The target is the CAP-Gly domain-containing linker protein 4-like from Sinocyclocheilus rhinocerous, possibly a single domain of it.

Target sequence: MLINTRTIHNFFRICKNLIGCGVNDRDGLTDMTLLHYCCKAGAPGIGDAESAASFARQLLSLGAEPSLRSRWTNMNALHYAAYFDVPPLIRVVLQASQPGEVDATCSDFDFGTALHIAASNLCTSAVKCLLELGANPAFRVCDFLYGY

Starting minibinder sequence: DIEEILAKMENVRKQLKEVRKELKKAIKELKKSGDSEELRKKILELRERKRRLAIELAHLEFEMLYERAKSQ

Structure prediction before any mutation:
Amino acid sequence: MLINTRTIHNFFRICKNLIGCGVNDRDGLTDMTLLHYCCKAGAPGIGDAESAASFARQLLSLGAEPSLRSRWTNMNALHYAAYFDVPPLIRVVLQASQPGEVDATCSDFDFGTALHIAASNLCTSAVKCLLELGANPAFRVCDFLYGY
Amino acid sequence: DIEEILAKMENVRKQLKEVRKELKKAIKELKKSGDSEELRKKILELRERKRRLAIELAHLEFEMLYERAKSQ
């Protein structure tokens, strides 16, 4: 299923029916929030980055918490946006995040920040975006193999 | 079918765990034993496979969400 302007409203309706009406309610299967699903929906091969970013902006204005983590990957919204190389989502999520959240770590990546995730996944656009938005480049020394 | 999608999701999650383990090992070997063309190529292949599996899992999670909505 591809997520774009036409299908994103149906996607949102489906999520509310399954997860609940609260903007931070969790899917019982994945522990993902609407914001998590929106970040994955912006990925290349899945959906449209700008449509997903617009929807994420709406969720955040309604009080969506970008720091909540999913069940299997233990990723927050920023980690998903970095993992899938979606700069528009990175910008939207960070604008709504506390300053320290840019460097929040994901245990699944052995202390990896969103920058480490993007760099290890060779997501040059996401790396540039994260650095412009204040991500700490010092993490790049640990397990980072490629320069940007 | 919900059960079919769940089985596919479990298979993809298993493959992702395996690729992550192989990638972590290859990166450690590269750091320990020195840079080689073979290791760099293997790491790139593993990273691409990891990305494809993650996208497949995302598609399946959305399929599962949609199928669960239809059963309501």

All structures and binding effects here are computed predictions, not measurements.

## Mutant 1

Problem: What's the predicted binding verdict on Arg20Gln, in the binder's first helix?

Solution: Indifferent, with no real change expected. The starting design, our template, has no reliable placement on the target. The neutral glutamine only grazes target Phe109 and Phe111, apparently too little to anchor it. The template stays.

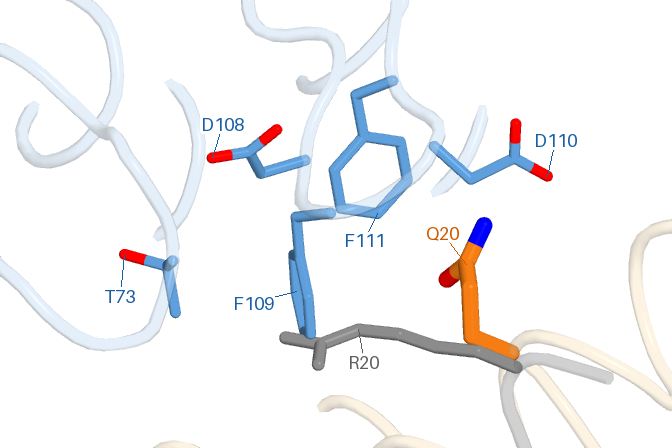
Arg20Gln near target Phe109 and Phe111, with the old side chain gray, the new one orange and target residues blue. The close-ups each come from a single predicted structure, whose polar contacts are dashed; a bond that most other predictions lack is treated as absent in the text.

## Mutant 2

Problem: How would binding shift if the second helix took on Glu61Phe?

Solution: It would likely weaken, so the substitution is dropped. An aromatic ring replaces a negative charge, but neither version docks convincingly, and contacts cannot explain the loss.

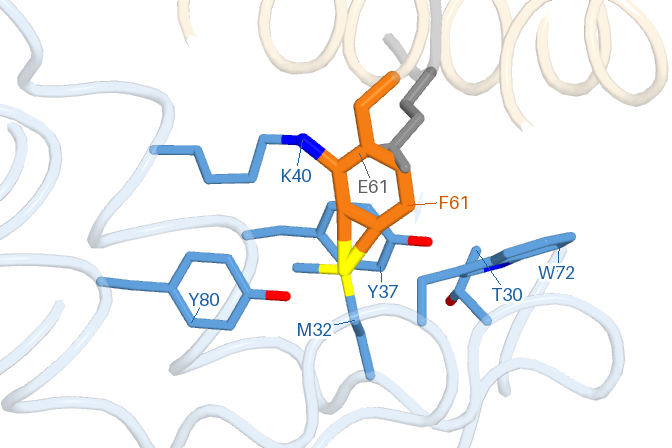
Glu61Phe with target Tyr37, Lys40 and Trp72.

## Mutant 3

Problem: What's Leu16Glu + Ala58Asp likely to do to binding?

Solution: Likely nothing. Each helix trades a nonpolar side chain for an acid, and the binder still finds no definite position. Neither is kept.

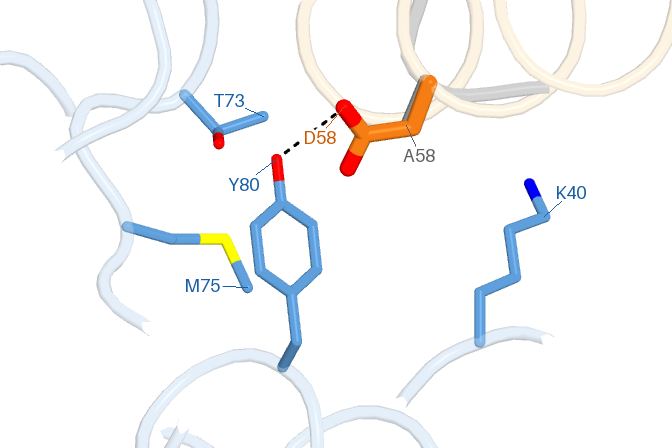
Ala58Asp with target Lys40 and Tyr80, the old binder overlaid on the new pose.

## Mutant 4

Problem: What's the binding verdict on Ala58Gln + His59Arg?

Solution: Indifferent, by prediction. These longer polar side chains on the second helix could offer hydrogen bonds, but no dependable docking emerges. The template is unchanged.

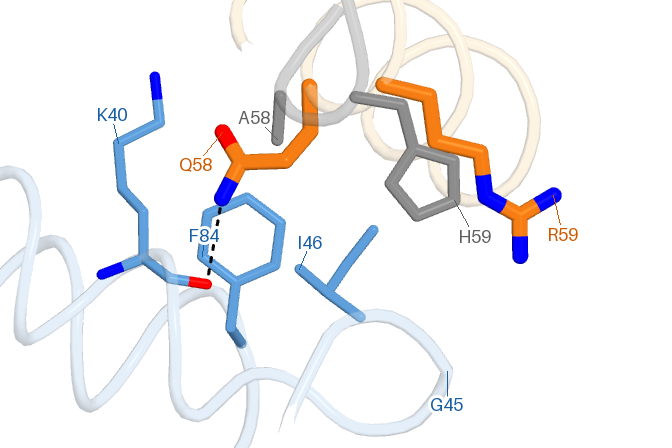
Ala58Gln + His59Arg with target Lys40, Gly45, Ile46 and Phe84.

## Mutant 5

Problem: How would binding shift with Leu44Phe + Phe62Leu?

Solution: It would probably not shift. In effect, an aromatic ring moves along the second helix while both positions remain hydrophobic. Placement stays uncertain, and the pair is set aside.

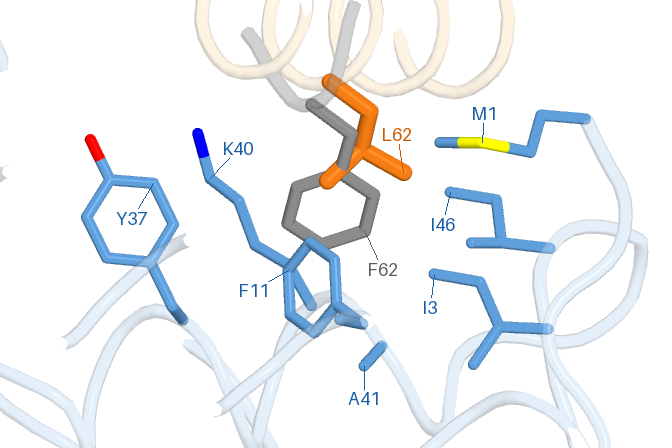
Phe62Leu with target Phe11, Tyr37 and Ile46.

## Mutant 6

Problem: What's Lys24Leu + Glu61Leu likely to do to binding?

Solution: Likely diminish it, so we keep the template. Each helix loses a charge, and there are no trustworthy contacts to consult. Both mutants with a hydrophobic residue at binder position 61 have fared worse, hinting that glutamate suits it, though Lys24Leu could contribute here.

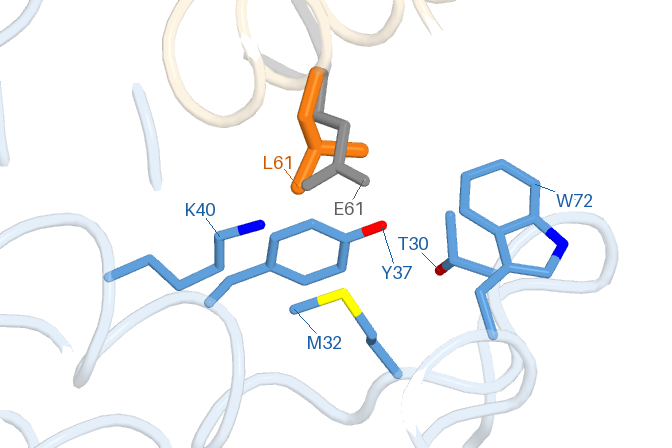
Glu61Leu with target Tyr37, Lys40 and Trp72.

## Mutant 7

Problem: What's the binding verdict on Lys24His + Ile43Thr?

Solution: Indifferent, with no real change predicted. On the first helix, His24 brushes target Asp110. On the second, the smaller, polar Thr43 skims target Tyr146 and Gly147. Such light touches seem to add little to the undocked template, which stays.

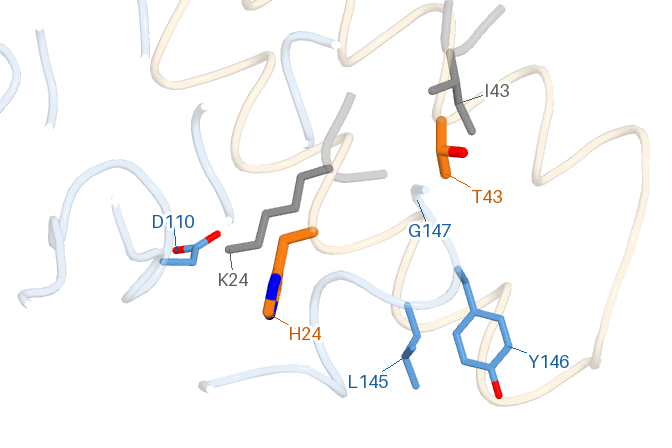
Lys24His + Ile43Thr with target Asp110, Tyr146 and Gly147.

## Mutant 8

Problem: How would binding shift if the binder took on Leu30Met + Leu65Arg?

Solution: It would likely weaken. The first-helix substitution stays hydrophobic, while the second-helix one introduces a charge. With docking unresolved, neither can be singled out, and both are discarded.

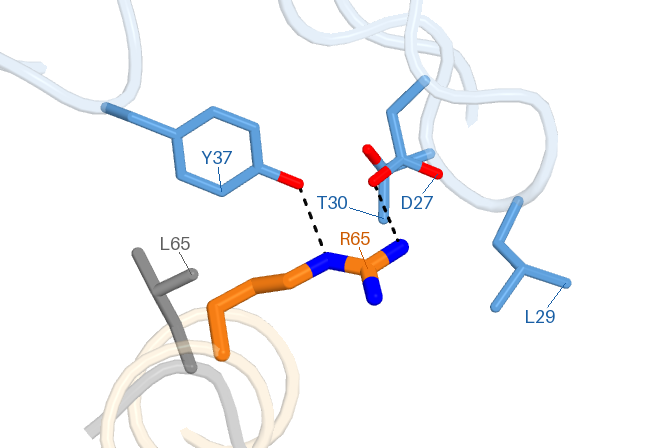
Leu65Arg with target Asp27, Leu29 and Tyr37, the old binder overlaid on the new pose.

## Mutant 9

Problem: What's Met64Thr likely to do to binding?

Solution: Likely nothing. A short, polar side chain replaces a flexible, nonpolar one late in the second helix, without settling the binder on the target. Met64 remains.

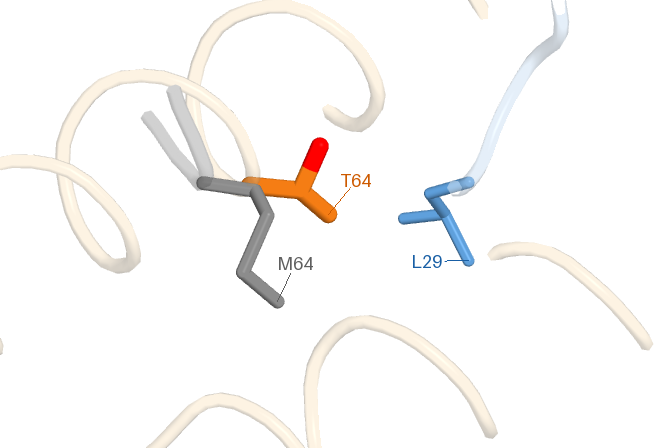
Met64Thr beside target Leu29.

## Mutant 10

Problem: What's the binding verdict on Lys50Arg?

Solution: Highly favorable, with much stronger binding predicted. The binder now takes a defined position, and Arg50, midway along the second helix, hydrogen-bonds to target Asn121 and the backbone of target Ser120. Both lysine and arginine are positive, so charge alone is an unlikely explanation. Arginine's flat guanidinium group can donate hydrogen bonds in several directions, which plausibly lets it bridge these neighbors. This mutant becomes the template.

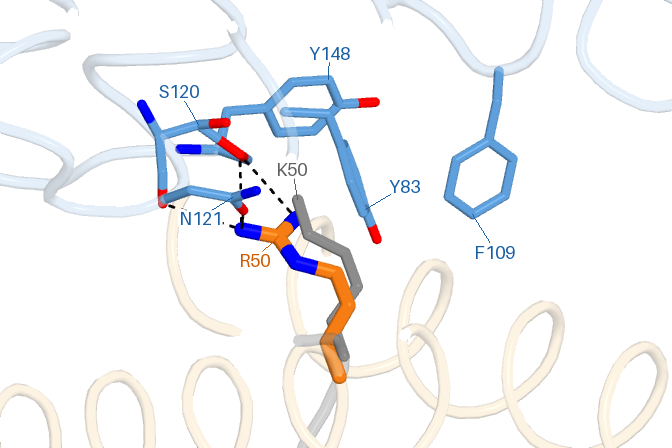
Lys50Arg with target Tyr83, Phe109, Ser120 and Asn121.

## Mutant 11

Problem: How would binding shift if the second helix took on Ala54Gly + His59Glu?

Solution: It would probably strengthen, although both positions give something up. Ala54 rests against target Tyr83 and Phe84, which glycine hardly reaches. Glu59 keeps histidine's packing against target Ile46 but loses its hydrogen bond to the target's Gly45 backbone.

The gains lie elsewhere. Binder Arg50 adds a backbone hydrogen bond with target Tyr83 and packs against target Phe109, while binder Ala58 moves from target Ile46 to target Lys40. Removing a methyl group may let the helix reseat, but the two substitutions cannot be judged separately. Both enter the template.

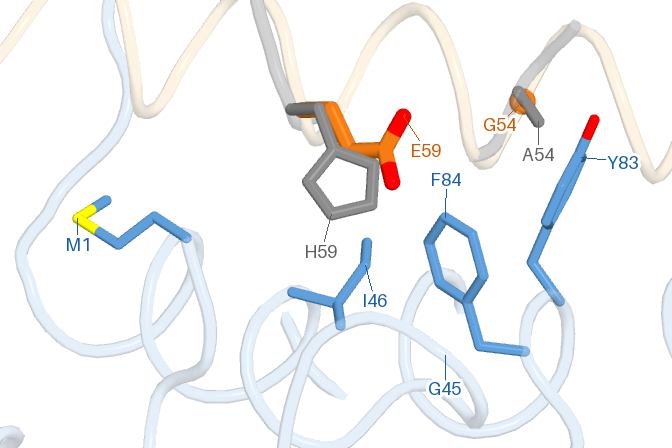
Ala54Gly + His59Glu with target Gly45, Ile46, Tyr83 and Phe84.

## Mutant 12

Problem: What's Arg47Ile + Arg51Lys, on either side of binder Arg50, likely to do to binding?

Solution: Likely enhance it. Arg47 hydrogen-bonds to the target's Ser120 backbone and lies against its Leu122 and Tyr148. The compact, hydrophobic Ile47 instead nestles against target Asn121 and Leu122. Where Arg51 only grazes target Asn121, Lys51 packs against it and hydrogen-bonds to its backbone.

Binder Leu30, Arg40 and Ile43 also close in on target Phe144. Binder Arg50 loses a hydrogen bond to target Ser120 but retains the one to its backbone. The added packing may outweigh the lost bonds, and the pair joins the template with shared credit.

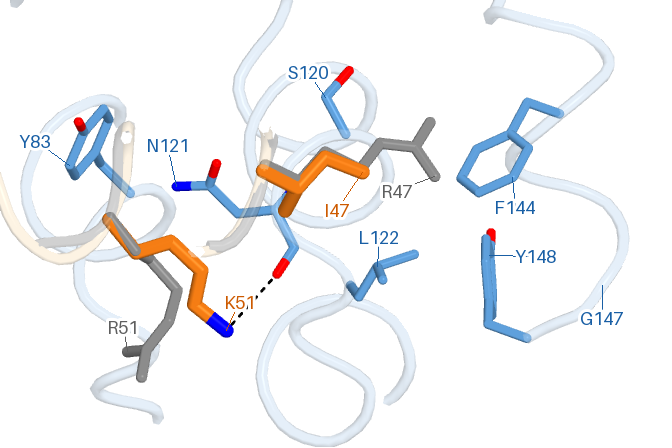
Arg47Ile + Arg51Lys with target Ser120, Asn121, Leu122 and Phe144.

## Mutant 13

Problem: What's the binding verdict on Leu16Ile + Arg50Glu?

Solution: Highly unfavorable, with much weaker binding predicted. Glu50 loses arginine's hydrogen bonds with target Tyr83, Ser120 and Asn121, along with its firm packing on target Phe109. A shorter, acidic side chain cannot donate hydrogen bonds as arginine does, which probably explains much of the fall. Still, Ile16 also loses leucine's faint touch on target Tyr83, and contacts rearrange elsewhere, with binder Arg13 leaving target Trp72 and binder Leu44 leaving target Phe144. The template stands.

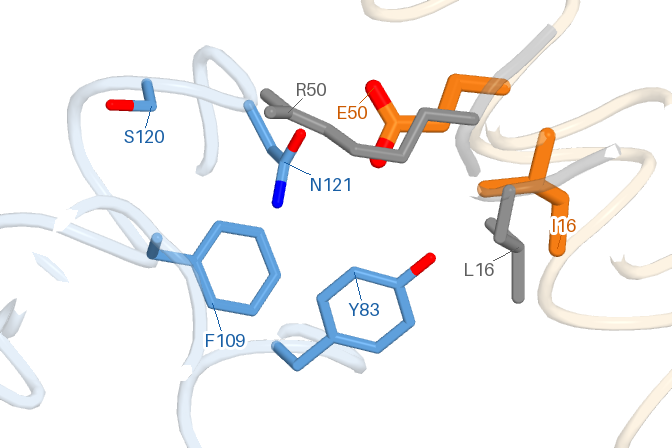
Leu16Ile + Arg50Glu with target Tyr83, Phe109, Ser120 and Asn121.

## Mutant 14

Problem: How would binding shift with Lys31Arg?

Solution: It would probably not shift. Near the end of the first helix, lysine brushes target Asp143, whereas arginine hydrogen-bonds to the target's Val141 backbone. A bond at the interface's edge may do little more than replace one to water. Lys31 stays.

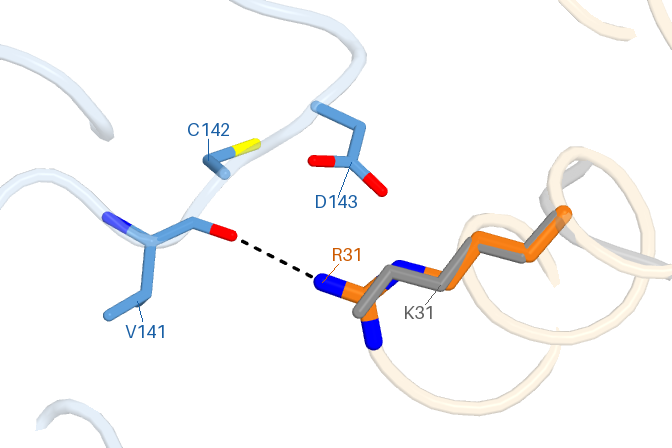
Lys31Arg with target Val141, Cys142 and Asp143.

## Mutant 15

Problem: What's Glu48Gln + Tyr66Ile, both on the second helix, likely to do to binding?

Solution: Likely nothing. Position 48 makes no lasting target contact with either side chain. Ile66 loses tyrosine's packing on target Met1, and binder Glu61 stops packing against target Lys40. Those contacts appear dispensable, but with no gain, the pair is not adopted.

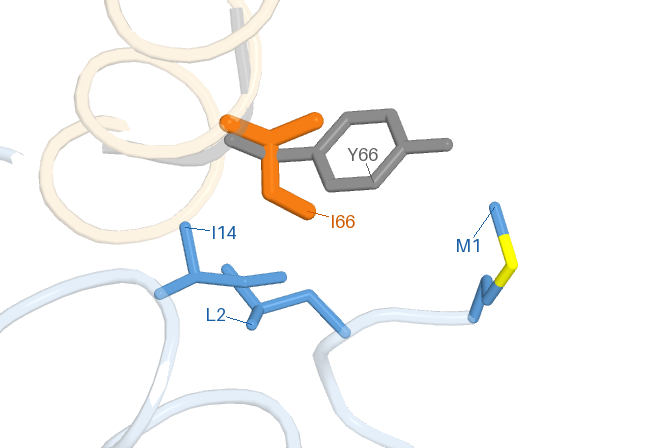
Tyr66Ile with target Met1, Leu2 and Ile14.

## Mutant 16

Problem: What's the binding verdict on Leu65Val + Tyr66Ile?

Solution: Indifferent, with no real change expected. Val65 keeps leucine's contacts with target Leu18 and Tyr37 and adds target Phe11 and Cys15. Position 66 trades target Met1 for Phe11. Elsewhere, binder Arg20 hydrogen-bonds to the target's Asp108 backbone and binder Ile27 meets target Phe144, but binder Arg40 and Leu44 leave that ring, and binder Glu61 stops packing against target Lys40. Gains and losses seem to cancel, and the template stays.

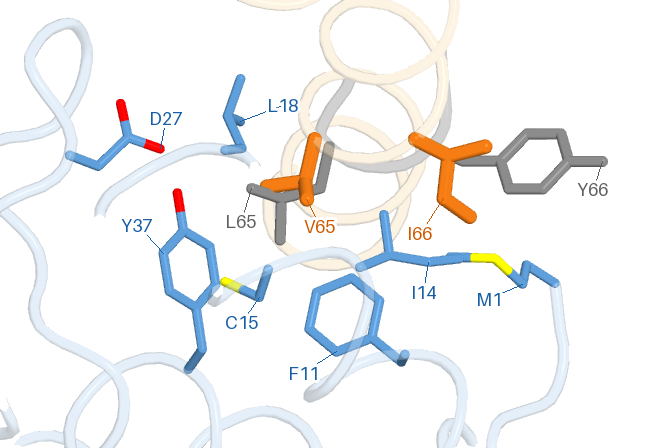
Leu65Val + Tyr66Ile with target Phe11, Cys15, Leu18 and Tyr37.

## What this target wants

The best design is mutant 12, carrying Arg47Ile + Lys50Arg + Arg51Lys + Ala54Gly + His59Glu. Its interface is confidently modelled, and it is predicted to bind far better than the starting design.

Final sequence: DIEEILAKMENVRKQLKEVRKELKKAIKELKKSGDSEELRKKILELIERRKRLGIELAELEFEMLYERAKSQ

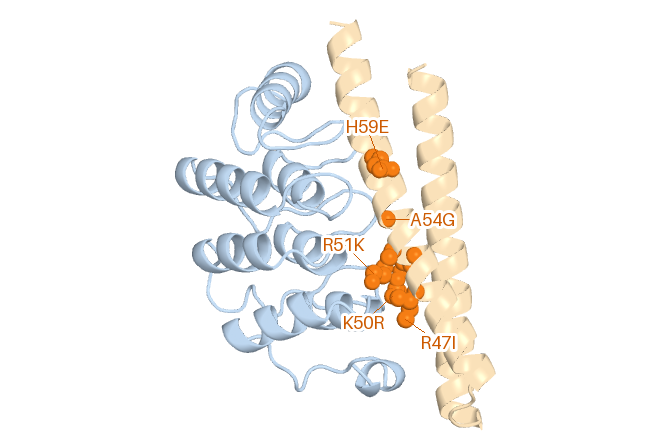
The final complex, with the target pale blue, the binder pale orange and side chains that differ from the start as orange spheres.

Above all, the predictions favor arginine at binder position 50, hydrogen-bonding to target Ser120 and Asn121 beside Tyr83 and Phe109. Around it, they favor hydrophobic Ile47 paired with Lys51, and tiny Gly54 paired with Glu59.

Nonpolar packing extends the modelled interface in both directions. Binder Leu30, Ile43 and Leu44 gather around target Phe144, and binder Ile55 meets target Ile46 and Phe84. Binder Phe62 sits among target Ile3, Phe11, Tyr37 and Ile46, while position 65 accepts leucine or valine against target Leu18 and Tyr37. Complementary charges add salt bridges from binder Arg20, Lys24, Glu61 and Arg68 to target Asp108, Asp110, Lys40 and Asp27, respectively.

The predictions argue against lysine at binder position 50 and, on evidence from a paired substitution, glutamate there. More tentatively, since those mutants never dock reliably, they discourage hydrophobic residues at 61 and the combination of methionine at 30 with arginine at 65.